# A seminar on one helical binder and the glutaredoxin surface it faces

## The starting design and how it sits

Our target is the glutaredoxin domain-containing protein from *Caenorhabditis elegans*. Glutaredoxins are small enzymes that use thiol chemistry to reduce disulfides. The binder is a minibinder of 83 residues.

Nobody made or tested any of these proteins: the structures and the binding effects alike are computed, and whether any design really binds is unknown.

Target sequence: MGGVTSKVNVDVVQEQVKKDPVVMYTKTSCTFCNRAKDLFSDVRVAYKEVNLDTLKASQPDDYLGIVNGLVYTTRQTSVPQIFVCGRFIGGYTELDALRNSGHLFEAIAQCTGENSPKE

Starting design: GEEEEELFEQFAEMLEDLFENGDIEEAKEQFLDTFLDDEDFDLEFAYDFMMFMGEFNGVSEAKVRRMFRPLVREYLRVKRRRQ

The starting design met the target with two of its helices, helix 1 and helix 3. Along helix 1, binder F8 sat against target V8, N68, V71 and Y72. Nearby, binder E4 lay on target Y72 and paired its charge with target R75, while binder E5 touched target V10 and Y72. Binder E9 and E13 were close to target K7, and E9 also hydrogen-bonded to that residue's backbone.

Helix 3 brought three phenylalanines, F45, F49 and F52, to a patch built from target N68, V67, V71, R75 and T77. Farther along, binder F56 reached target K27, L52, Y63 and V67, and binder E55 formed a salt bridge with target K27. At the very start of the chain, the backbone of binder G1 hydrogen-bonded to target Y72.

The substitutions were tried one at a time, each on the current lead, meaning the best design so far. As each is named, try guessing how it fared before reading on.

## Helix 1, along target K7, V8 and Y72

Trial 1 was Q10M, on helix 1. The substitution was predicted to be harmless, with no real change in binding, so the starting design remained the current lead. Q10 had no steady contact with the target, and neither did M10. A side chain that meets nothing on the target probably has little to offer there, whether polar or greasy.

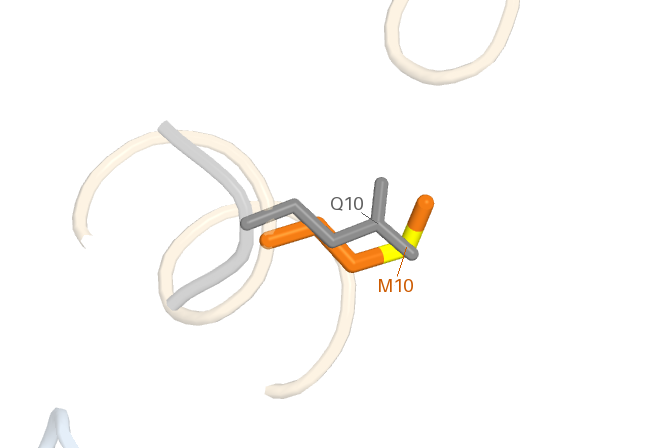
Close-up of Q10M, with the old side chain in gray and the new one in orange; no target residue, which would be blue, is close enough to be drawn. Dashes in these pictures mark polar contacts in a single prediction; the discussion ignores those that don't recur across predictions.

Trial 2 was E5L, also on helix 1. Here there was a predicted gain, and L5 was carried forward into the current lead. E5 had rested on target V10 and Y72; L5 lay against target V8 and Y72. Binder E9 lost its hydrogen bond to the backbone of target K7 along the way. A likely reason for the gain is that a greasy side chain suits a valine and a tyrosine ring better than a charged one does.

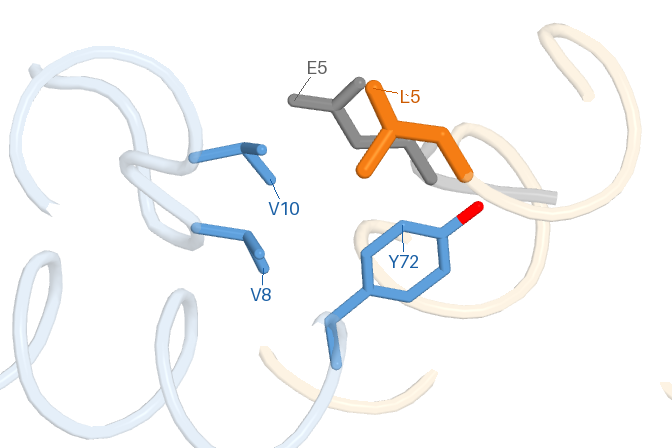
Close-up of E5L, with target residues V8, V10 and Y72.

Trial 3 was E13D, which kept the negative charge on a shorter side chain. It was predicted to make no appreciable difference, and E13 stayed. E13 had only grazed target K7, whereas D13 sat against that lysine and formed a salt bridge with it. The extra contact brought no predicted benefit, perhaps because a charge pair at this spot adds little.

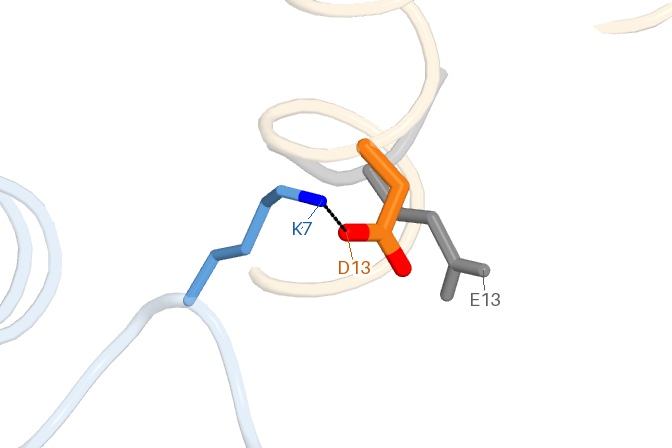
Close-up of E13D, with target residue K7.

Trial 4 was E9G, which removed a whole side chain from helix 1. Binding was expected to stay about level, and the current lead kept E9. That glutamate had been resting on target V8; G9 made only slight contact with target V4, K7 and V8. The E9 side chain was apparently contributing little in this design.

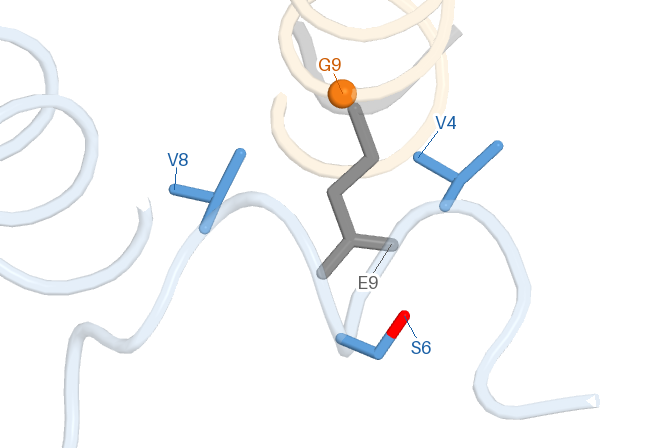
Close-up of E9G, with target residues V4, S6 and V8.

Trial 5 was F8I, at the center of the helix 1 contacts. It was predicted to diminish binding severely, and F8 was retained. The phenylalanine had covered target V8, N68, V71 and Y72, while the isoleucine variant gave no binding pose that could be trusted. Isoleucine is greasy too, so the loss probably reflects the missing size and aromatic ring.

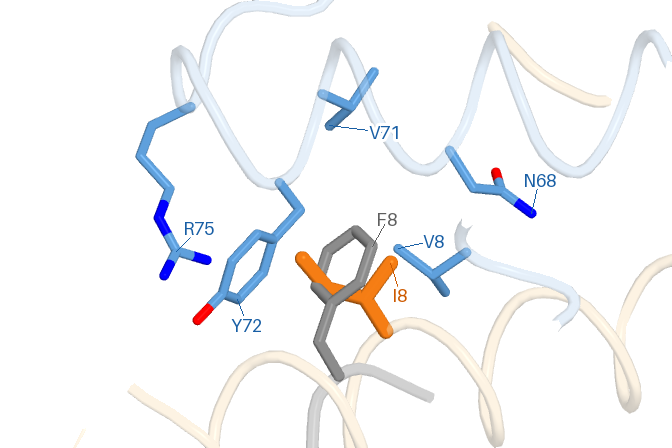
Close-up of F8I, with target residues V8, N68, V71, Y72 and R75.

Trial 6 was E16I, farther along the same helix. The prediction was for essentially unchanged binding, and E16 was kept. E16 had come only lightly near target L64; I16 settled against both target K7 and L64. The added greasy contact may have been offset by giving up a negative charge near a lysine.

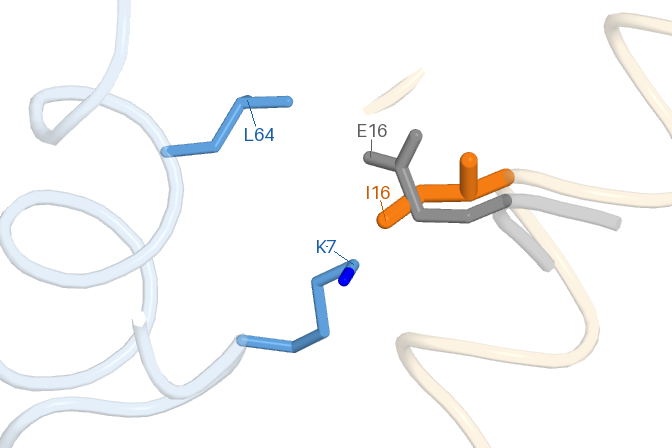
Close-up of E16I, with target residues K7 and L64.

Trial 7 was E4M, near the start of helix 1. This one was expected to hurt, and the current lead stayed as it was. E4 had lain on target Y72 and formed a salt bridge with target R75. M4 had only faint contact with either residue. Methionine carries no charge to pair with the arginine, which is the likeliest reason for the loss.

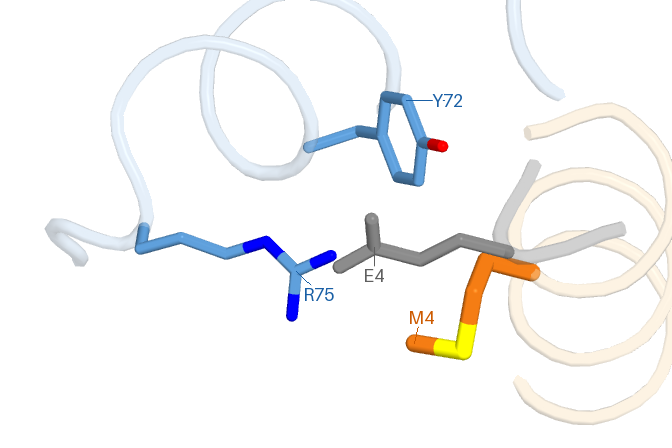
Close-up of E4M, with target residues Y72 and R75.

## Helix 3, facing target V67, V71 and K27

Trial 8 moved to helix 3 with F52N. A large predicted loss followed, and F52 stayed in place. The phenylalanine had filled a space beside target V67, V71 and T77; with asparagine, the model no longer settled on a credible pose. A small polar side chain is probably a poor replacement for a large greasy ring beside two valines.

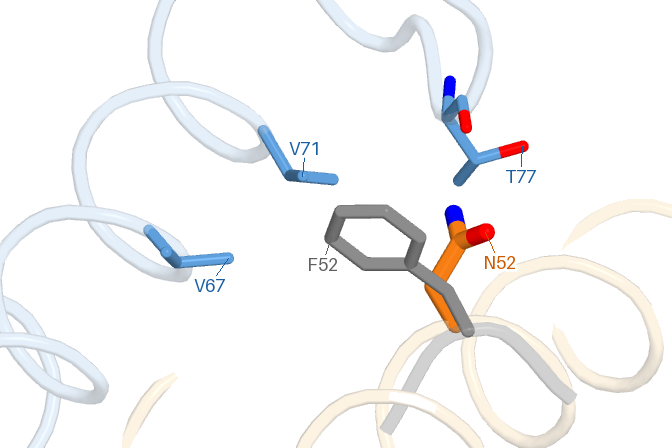
Close-up of F52N, with the variant laid onto the earlier design's pose and target residues V67, V71 and T77.

Trial 9 was F45Y, which kept the ring and added a hydroxyl. It was predicted to be very harmful, so F45 remained. F45 had touched target V71 and R75, and the tyrosine variant had no reliable pose to compare. The added polar group may not be tolerated here, though without a dependable structure that is only a guess.

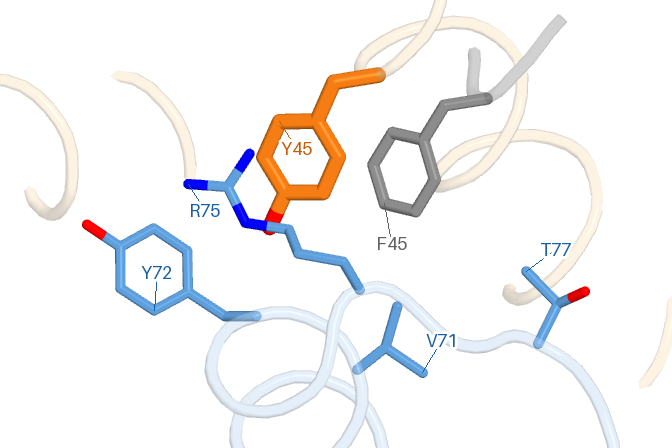
Close-up of F45Y, with target residues V71, Y72, R75 and T77.

Trial 10 was M53A, which trimmed a long side chain to a short one. The substitution was predicted to be neutral, and M53 was kept. The methionine had made only marginal contact with target N68, and A53 made no lasting contact at all. With so little touching to begin with, there was probably little to lose.

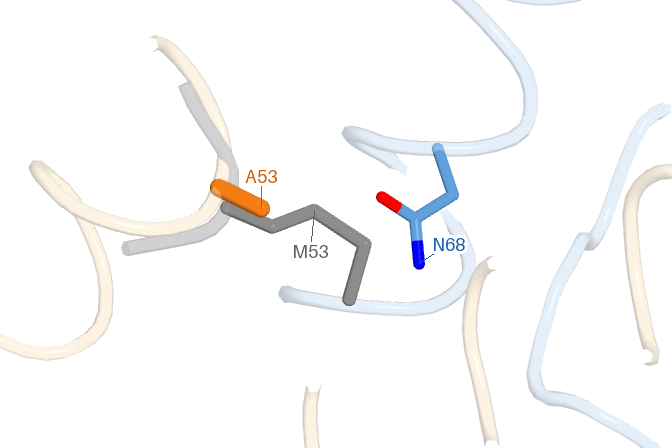
Close-up of M53A, with target residue N68.

Trial 11 was E55L. It was predicted to diminish binding, and the current lead held on to E55. The glutamate had formed a salt bridge with target K27, while L55 hardly met that lysine. Elsewhere, binder L5 picked up target V10 and binder E9 hydrogen-bonded to target S6, but binder F8 lost target V71. Losing the charge pair is the plainest explanation.

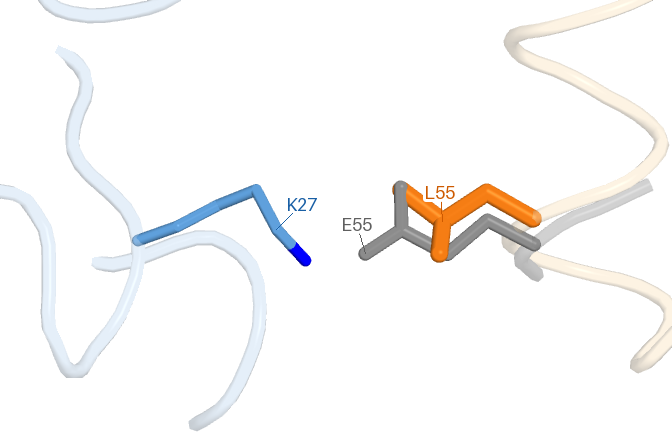
Close-up of E55L, with target residue K27.

Trial 12 returned to position 53 with M53T. This time there was a predicted loss, and M53 stayed. T53 gained more than it replaced: its backbone hydrogen-bonded to target Y63, and its side chain rested on target V67. But the whole binder shifted, and F8 gave up target V8, N68 and V71. Since alanine was tolerated here, the harm probably came with that shift and not from the missing methionine.

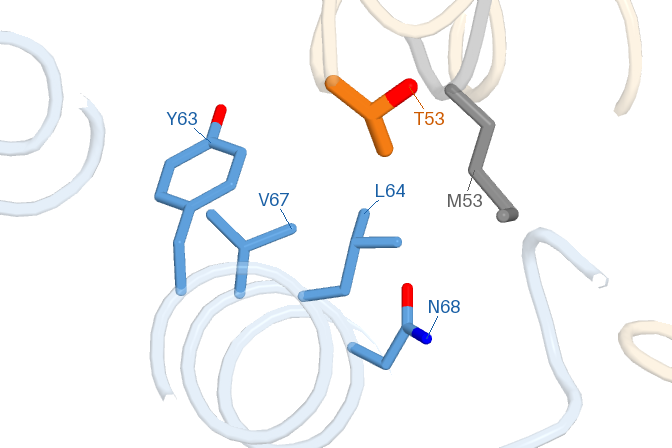
Close-up of M53T, with target residues Y63, L64, V67 and N68.

## Helix 1 again, beside target V8

Trial 13 was E9M, at the position where glycine had already been tried. Methionine was expected to hurt, and E9 remained in the current lead. Both E9 and M9 lay against target V8, so the contacts do not explain the drop. Nor can the lost charge alone be blamed, because glycine lacks it too and was predicted to be harmless.

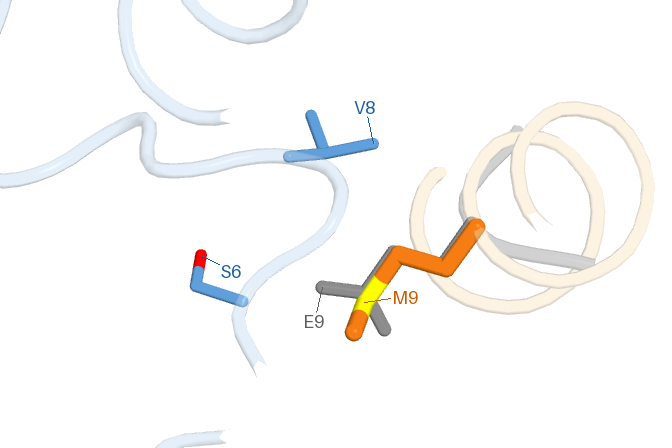
Close-up of E9M, with target residues S6 and V8.

## Helix 3 again, from target N68 to Y63

Trial 14 was F49H, in the middle of helix 3. The substitution was predicted to boost binding, and H49 joined L5 in the current lead. F49 had rested on target N68 and V71. H49 kept both neighbors and added a hydrogen bond to N68. A plausible reading is that histidine suits this mixed spot, with a ring for the valine and polarity for the asparagine.

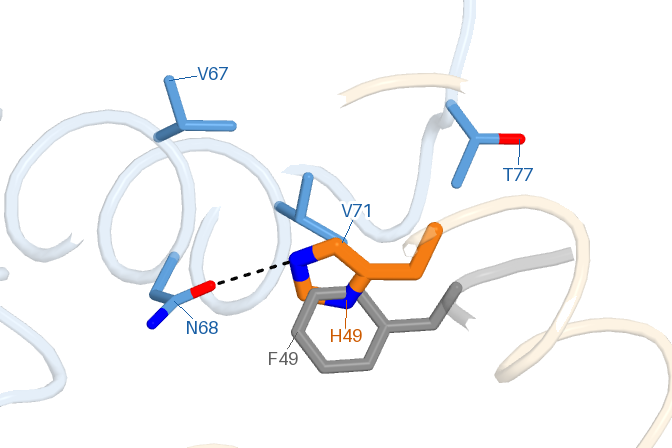
Close-up of F49H, with target residues V67, N68, V71 and T77.

Trial 15 was F56Q, toward the far end of the helix 3 contacts. It was predicted to cost a great deal of binding, so F56 was retained. F56 had been lying against target K56, P60 and Y63. Q56 kept Y63, with a hydrogen bond to it, and its backbone hydrogen-bonded to K56. Those polar links evidently did not make up for the greasy aromatic ring.

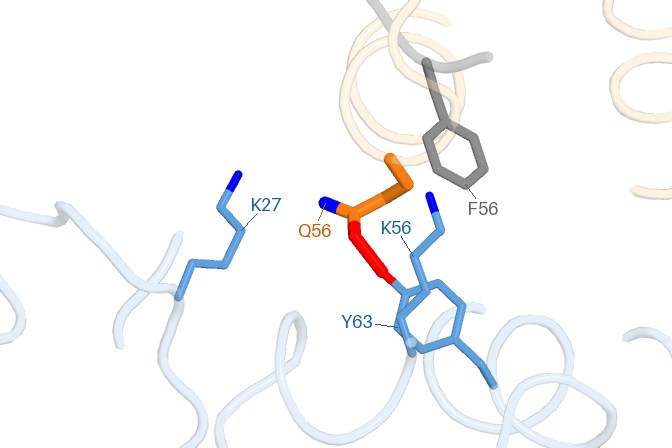
Close-up of F56Q, with the old binder laid onto the new pose and target residues K27, K56 and Y63.

Trial 16 was F52Y, the second substitution at position 52. A steep loss was predicted, and F52 stayed. It had been surrounded by target K27, L52, V67, V71, T77, S78 and V79, and its backbone hydrogen-bonded to K27. The tyrosine variant yielded no trustworthy pose. With so many neighbors around the ring, there may have been no good place for an extra hydroxyl.

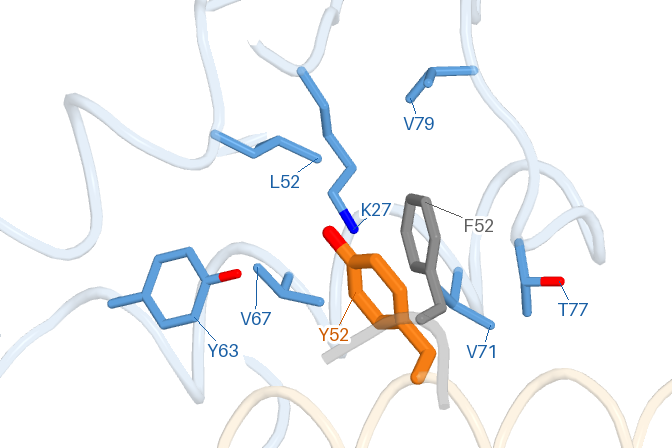
Close-up of F52Y, with target residues K27, L52, Y63, V67, V71, T77 and V79.

Trial 17 was F56W, trading one aromatic ring for a larger one. It was expected to hurt badly, and F56 was kept again. On paper W56 touched more of the target: K27, L52, D53, K56, Y63, L64 and V67, with backbone hydrogen bonds to K56 and Y63. Yet binder F45 lost target T77, and binder A12 and E20 lost K7 and L64. Perhaps tryptophan is simply too bulky for this site.

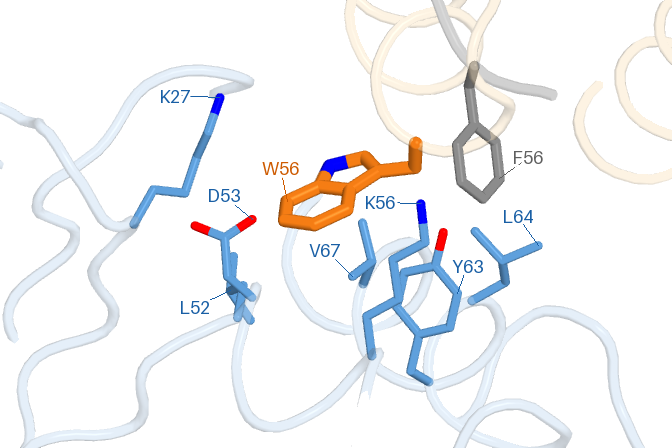
Close-up of F56W, with the old binder laid onto the new pose and target residues K27, L52, D53, K56, Y63, L64 and V67.

Trial 18 was E44R, which reversed a charge near the start of helix 3. It was predicted to be helpful, and R44 was carried forward. Neither E44 nor R44 had a steady contact with the target. There were small rearrangements elsewhere: binder M53 gained target N68 and L5 gained V8, while F52 lost its backbone hydrogen bond to K27. The contacts do not give a clear reason for the gain.

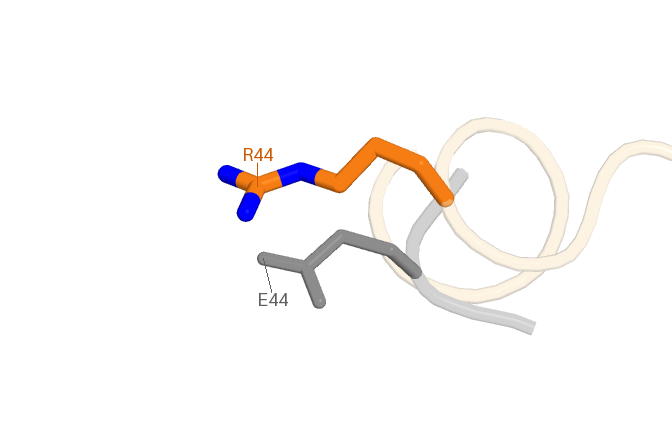
Close-up of E44R; no target residue is close enough to be drawn.

## The final complex

The overall best was therefore the starting design with E5L, F49H and E44R, and its predicted improvement over the start was large.

Final design: GEEELELFEQFAEMLEDLFENGDIEEAKEQFLDTFLDDEDFDLRFAYDHMMFMGEFNGVSEAKVRRMFRPLVREYLRVKRRRQ

In its modelled complex, which was predicted with confidence, binder L5 met target V8 and Y72, and binder H49 hydrogen-bonded to target N68 while touching V71. Binder E4 and E55 kept their salt bridges with target R75 and K27.

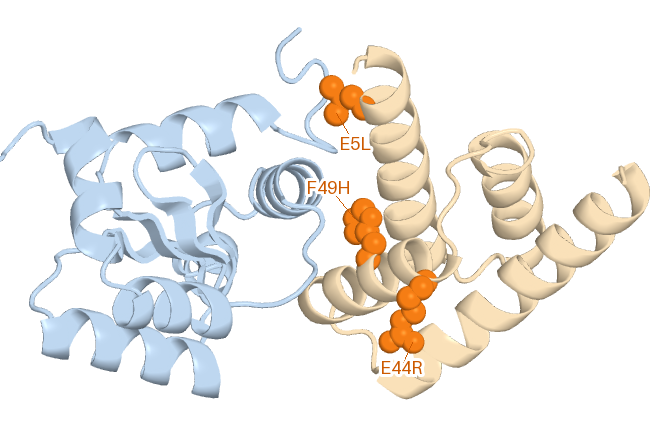
The whole final complex, with the target in pale blue, the binder in pale orange, and the side chains that differ from the start as orange spheres.

## What this target wants from a binder

The predictions favor a greasy, aromatic core. Binder F8, F45, F52 and F56 carried it, against target V67, V71, Y72 and their neighbors, and every substitution tried at those four positions was predicted to be very costly. Phenylalanine should stay there; even an added hydroxyl at 45 or 52, or a larger ring at 56, was expected to hurt badly.

Around that core, the side chain should match its neighbor. Position 5 favored leucine over glutamate, beside target V8 and Y72. Position 49 favored histidine over phenylalanine, beside target N68 and V71. Positions 4 and 55 favored glutamate, facing target R75 and K27, and an uncharged replacement at either was predicted to weaken binding.

Other positions were more forgiving. Q10M, E13D and E16I made little predicted difference, even where they added contacts near target K7. Position 9 accepted glycine but not methionine, and position 53 accepted alanine but not threonine, so neither is free to take just anything. Arginine at 44 was favored for reasons the contacts leave open.

The broader lesson is to avoid counting contacts alone. W56 and T53 both touched more of the target and were still predicted to bind less well, so what happens to the rest of the interface deserves as much attention as the new side chain.